Researcher: The target is the bacterial UPF0102 protein TAGGR_1380: MGRIDTGKEGEKLAIDYLLARGYKILEKNFRTNFGEIDIIAKHGKYIVIIEVKRRISENFGSPEIAVNQRKQEKLKKLALYYLCKLGKDYPVRFDVIAIKDKQIVHIENAFY

The starting minibinder is: MDELDISEDEFLEMLDALQSGNPDAARRLVRRVARRSRGGRKRFALVRRLLRRYVRRFRRRER

Here is the predicted structure of the unmutated complex.
């Protein structure tokens, strides 16, 4: 049983949260043959790469919110690919949106 | 649309070349991609800068 944040529902909550805070959504479920990004957004001068953590079973300070190093490397590679396709040199930020029972925690600059 | 005409395989090939310490192979691929794109000289310089920025960050993380 997915709690209240099945894949599609969790993504919608994250998108609504971001839109309410002035983000522009550029891509949803950006997929390549070497990985995927949940949400790509623009906020101020930044291209923001967002990992949505769903089905959080513990408090938001738990290890479940962390993005492991392998995923971090994949997201950095994907971010570079996206910038190459855009043909523009934006600063990039990596964020996590964690969702537990309709509650959202947005961690800006979750990793570098 | 102002996107560069770069395939996923070409991107992976470029990145692999850089990570393997073969910047000349990476430059050749970037040049080929840039020639296919409108405004190629400007886009070539941009892609080169992006790849160099990625390599520098990648190396610093190995400390």
């Amino acid at each position: 049983m997915g709690r209240i944040d099945t894949g599609k529902e969790g993504e919608k909550l994250a998108i609504d949260y971001l839109l309410a805070r002035g983000y522009k959504i550029l891509e949803k479920n950006f997929r390549t043959n070497f990985g995927e990004i949940d949400i790509i957004a623009k906020h101020g001068k930044y291209i923001v790469i967002i990992e949505v953590k769903r089905r959080i079973s513990e408090n938001f300070g738990s290890p479940e919110i962390a993005v492991n190093q392998r995923k971090q490397e994949k997201l950095k590679k994907l971010a570079l690919y996206y910038l190459c396709k855009l043909g523009k040199d934006y600063p990039v930020r990596f964020d996590v949106i964690a969702i537990k029972d309709k509650q959202i925690v947005h961690i800006e600059n979750a990793f570098y | 649309m102002d996107e560069l005409d770069i395939s996923e395989d070409e991107f992976l090939e470029m990145l692999d070349a850089l990570q393997s310490g073969n910047p000349d192979a990476a430059r050749r691929l970037v040049r080929r991609v840039a020639r296919r794109s409108r405004g190629g000289r400007k886009r070539f310089a941009l892609v080169r800068r992006l790849l160099r920025r990625y390599v520098r960050r990648f190396r610093r993380r190995e400390r």

Modeller: All structures and outcomes here are computed, with each substitution's effect inferred from a prediction of the complex rather than measured.

Researcher: What does L4->V/I6->L do in the binder's opening loop?

Modeller: It is predicted to bind better. V4 keeps leucine's contact with target C84 and its backbone hydrogen bond to K85, and now also rests against K85. Where I6 only grazed target Y81 and K85, the backbone of L6 hydrogen bonds to Y81. The loop may sit more snugly, though neither substitution can be credited alone. This variant becomes the template, the design we build on.

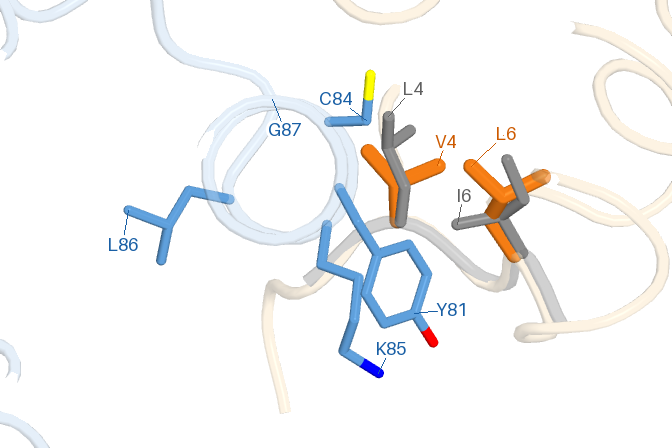
L4->V/I6->L near target Y81, C84 and K85, with old side chains gray, new ones orange and target residues blue. Here and below, any dashes link polar atoms that lie close in one sampled model; the discussion ignores those that don't recur across predictions.

Researcher: And L12->F, in the first helix?

Modeller: Predicted binding is far worse. L12 lies against target F34, while the variant cannot be placed reliably, so its contacts are unknown. The ring may be too bulky here.

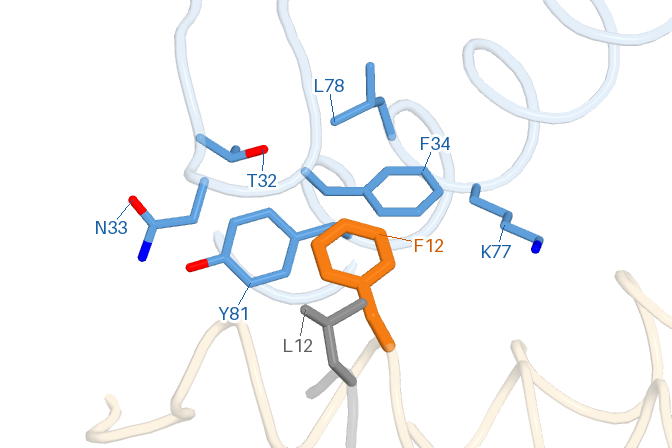
L12->F beside target N33, F34 and K77.

Researcher: What about F58->E, in the third helix?

Modeller: That variant is predicted to bind far better and becomes the template. F58 only brushed target E73, and glutamate puts a like charge near it, while binder L46 loses touch with target D89. These contacts do not explain the gain.

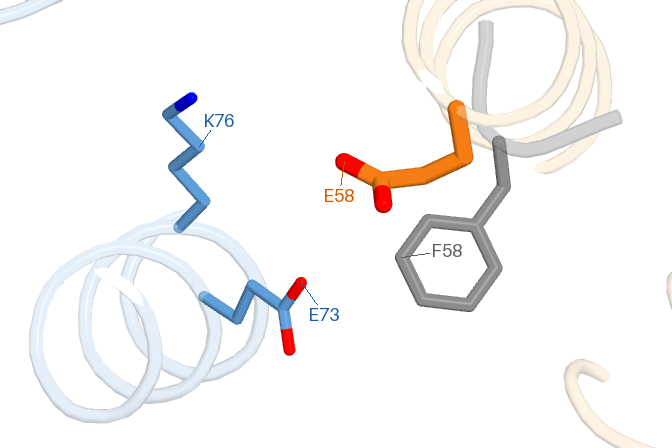
F58->E near target E73 and K76.

Researcher: How does L6->Y/L46->P fare?

Modeller: Far worse, by the prediction. Y6 leans on target Y81 without leucine's backbone hydrogen bond, and binder V4 loses its bond to K85. L46, in the third helix, lay against the target's loop at G87 and K88, but proline hardly reaches G87. Proline also tends to disrupt helices, though either substitution could be responsible.

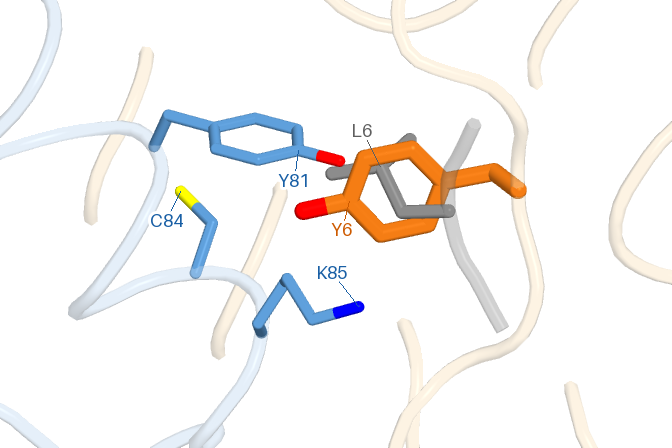
L6->Y, one of the two substitutions, beside target Y81, C84 and K85.

Researcher: What happens with L50->I, in the third helix?

Modeller: It is expected to bind far worse. L50 meets target L83, C84 and D89, and isoleucine trades C84 for L80. Binder L46 also loses target K88, and binder Y54 loses K76 and K77. Branching closer to the backbone may shift how the helix sits.

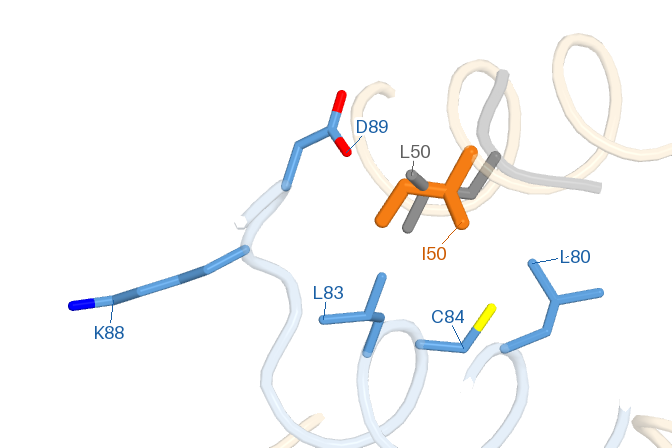
L50->I among target L80, L83, C84 and D89.

Researcher: And L12->F on the current template?

Modeller: It is predicted to bind worse. F12 keeps leucine's contact with target F34 and reaches K77, but binder F11 loses both, and binder D9 loses its hydrogen bond to target N33. The larger ring seems to displace its neighbours.

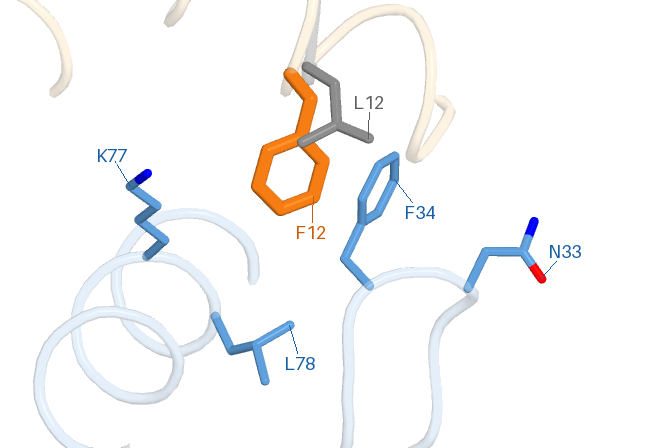
L12->F near target N33, F34 and K77.

Researcher: What comes of L46->Q/L51->I?

Modeller: Predicted binding is about the same, so the template stays. Glutamine touches target G87 and K88 as leucine did, and I51, on the same helix, adds C84 to the existing L80 contact. Binder E8 loses a backbone hydrogen bond to target Y81. Both substitutions may be tolerated, or their effects may cancel.

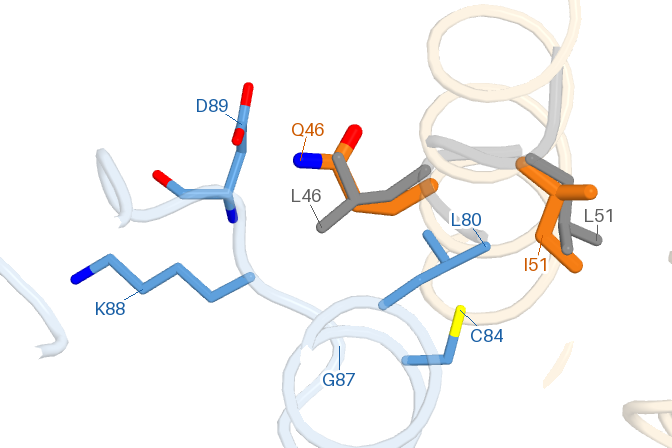
L46->Q/L51->I beside target L80, C84, G87 and K88.

Researcher: How about reversing a charge with R53->E?

Modeller: The prediction is for worse binding. R53, in the third helix, forms a salt bridge with target D89, whereas glutamate sets acid against acid. Binder R49 picks up a bridge to D89, but apparently cannot make up for the repulsion.

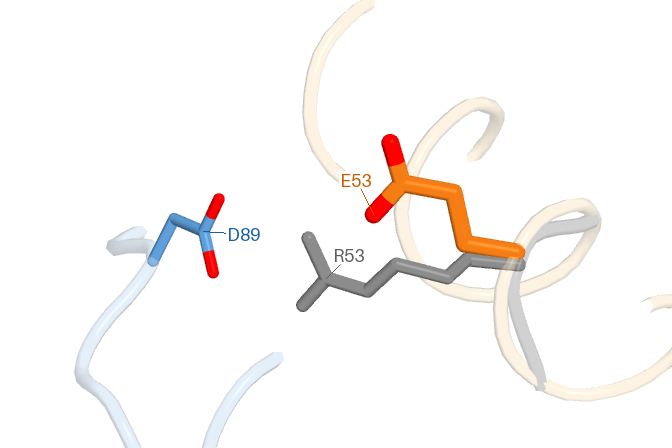
R53->E next to target D89.

Researcher: What does E3->Y do in the opening loop?

Modeller: It leaves predicted binding essentially unchanged and is not kept. Glutamate's salt bridge with target K85 gives way to a hydrogen bond with E27 and contacts with Y82, K85 and L86. That looks like an even exchange, despite the wider reach.

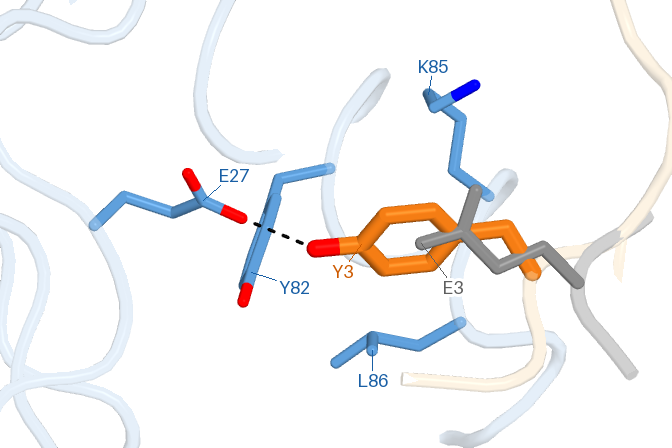
E3->Y among target E27, Y82, K85 and L86.

Researcher: And Y54->Q, in the third helix?

Modeller: This variant is modelled to bind far worse. Tyrosine spans target K76, K77 and L80, while glutamine keeps only L80. A broad ring can cover both leucine and the hydrocarbon stems of lysines, which a slimmer polar chain probably cannot.

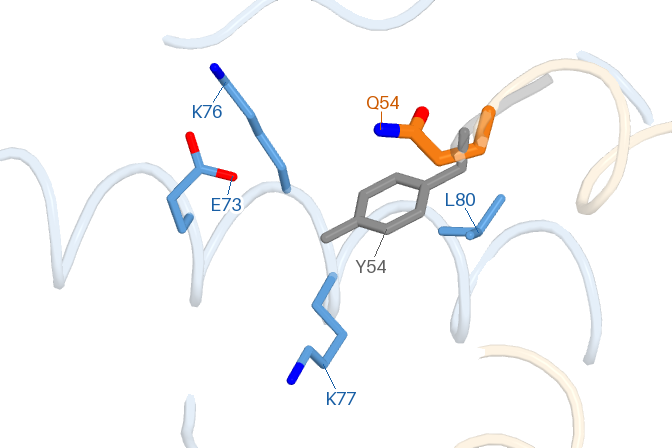
Y54->Q facing target K76, K77 and L80.

Researcher: What about E8->K/F11->Y, both in the first helix?

Modeller: The pair is predicted to bind far worse, and no dependable placement emerges. In the template, E8 touches target T32, N33, F34 and Y81 and hydrogen bonds to N33's side chain and backbone. F11 nestles among target F34, K77, L80 and Y81. Lysine's side chain cannot accept hydrogen bonds as glutamate's does, and tyrosine adds a hydroxyl to a greasy patch, so either could contribute.

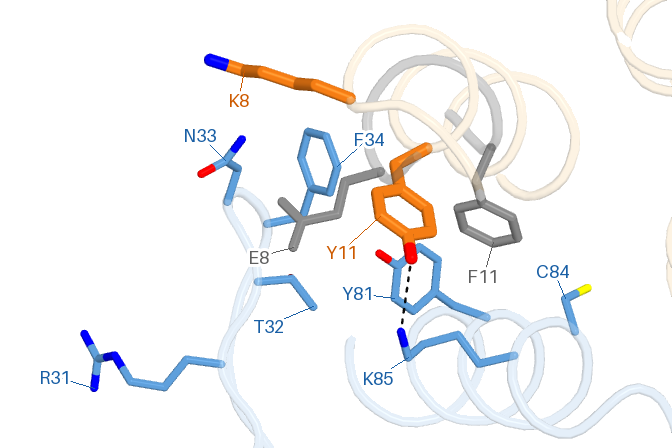
E8->K/F11->Y near target T32, N33, F34 and Y81.

Researcher: How does L50->R turn out?

Modeller: Expected binding is far worse. Arginine gains a salt bridge with target D89, a hydrogen bond to Y90's backbone and contact with L80, but gives up C84. Binder L46 loses target G87 and K88, and binder Y54 loses K77. As with isoleucine, the neighbours are disturbed, suggesting that leucine's shape matters more than added polar bonds.

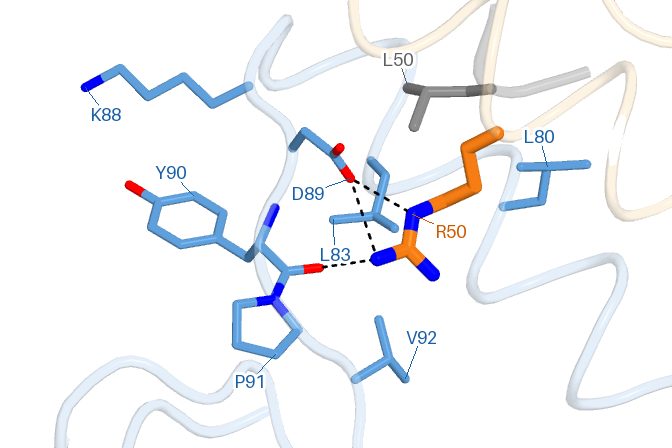
L50->R among target L80, L83, D89 and Y90.

Researcher: And L46->N?

Modeller: It is predicted to bind better, and it becomes the template. Asparagine retains leucine's contacts with target G87 and K88 and adds a hydrogen bond to G87's backbone. Binder R43 now also touches G87 and bonds to the backbone of target L86. A short amide appears well suited to this loop's exposed backbone.

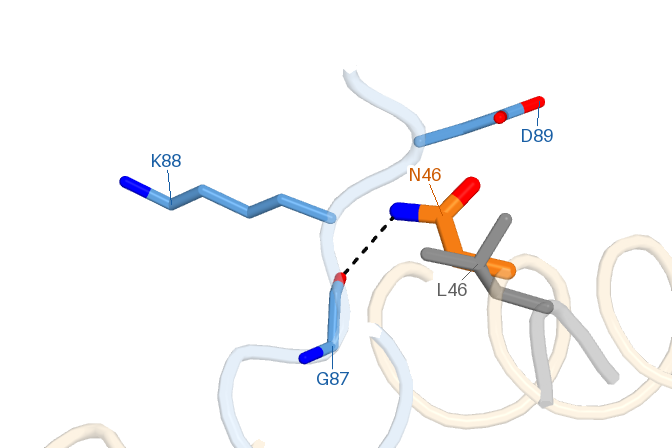
L46->N beside target G87, K88 and D89.

Researcher: What follows from N46->F?

Modeller: Far worse binding is predicted. The ring contacts target G87, K88 and D89 but cannot make asparagine's hydrogen bond. Further away, binder L6 loses its side-chain contact with target Y81, and E8 its backbone bond to that residue, so the bulk may nudge the whole binder.

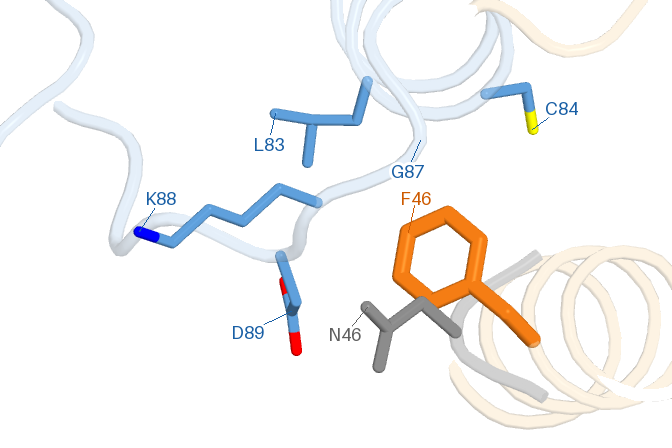
N46->F near target G87, K88 and D89.

Researcher: What about F11->Y alone?

Modeller: That is computed to bind worse. Tyrosine keeps phenylalanine's contacts with target F34, L80 and Y81, and replaces the snug contact with K77 by hydrogen bonds to the backbone of K77 and Y81. These may not repay the cost of taking a hydroxyl out of water.

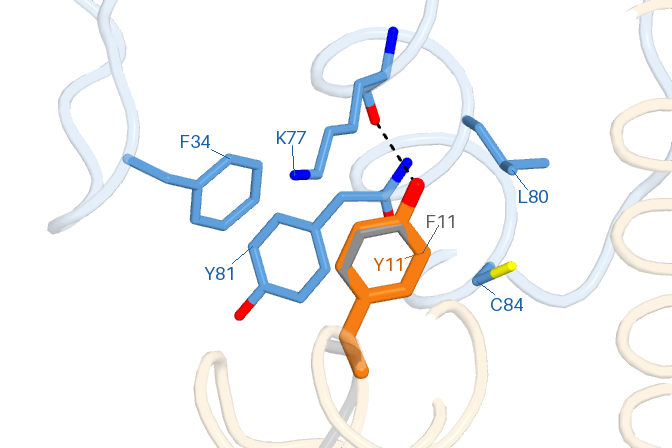
F11->Y among target F34, K77, L80 and Y81.

Researcher: And L6->Q/F11->R?

Modeller: This variant is predicted to bind far worse, with its position on the target left uncertain. L6 had rested against target Y81 and C84, and F11 had filled the patch between F34 and L80. Polar and charged chains probably suit these hydrophobic surfaces poorly, but the two effects cannot be separated.

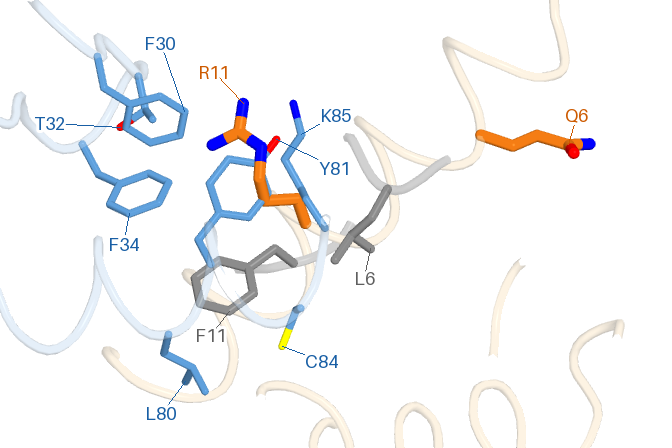
L6->Q/F11->R laid onto the template's pose, near target F34, L80, Y81 and C84.

Researcher: Which design comes out best overall?

Modeller: The one carrying L4->V/I6->L/L46->N/F58->E, which is predicted to bind far better than the start and has a confidently modelled interface.

Its sequence is: MDEVDLSEDEFLEMLDALQSGNPDAARRLVRRVARRSRGGRKRFANVRRLLRRYVRRERRRER

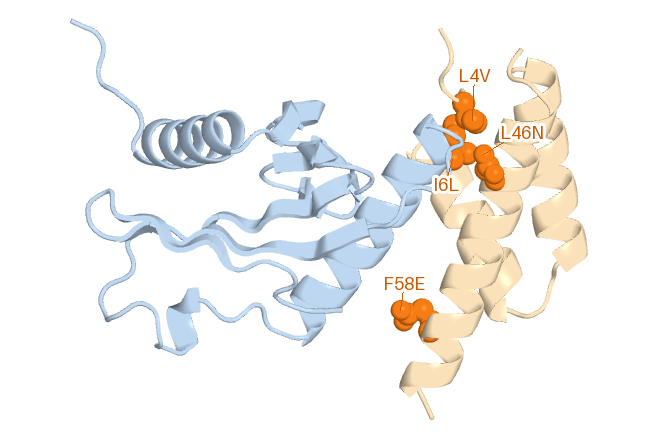
The final complex, with the target pale blue, the binder pale orange and side chains that differ from the start as orange spheres.

Researcher: What does this target want from a binder?

Modeller: The predictions favor hydrophobic cover along the target helix from K76 to C84 and over nearby F34. On the binder, that means phenylalanine at 11, leucine at 12 and 50, and tyrosine's broad ring at 54. Around this core they favor N46 bonding to target G87's backbone, R53 pairing with target D89, and the V4 and L6 pair holding the opening loop against target Y81, C84 and K85. Binder E8 hydrogen bonds to target N33, though it is never changed alone. Glutamate is strongly preferred to phenylalanine at 58 for reasons the contacts leave open, and position 3 also accepts tyrosine.

The predictions argue against phenylalanine at 12 or 46, isoleucine or arginine at 50, an acid at 53, glutamine at 54 and added polarity at 11. Extra hydrogen bonds or salt bridges do not appear to compensate for disturbing the hydrophobic fit.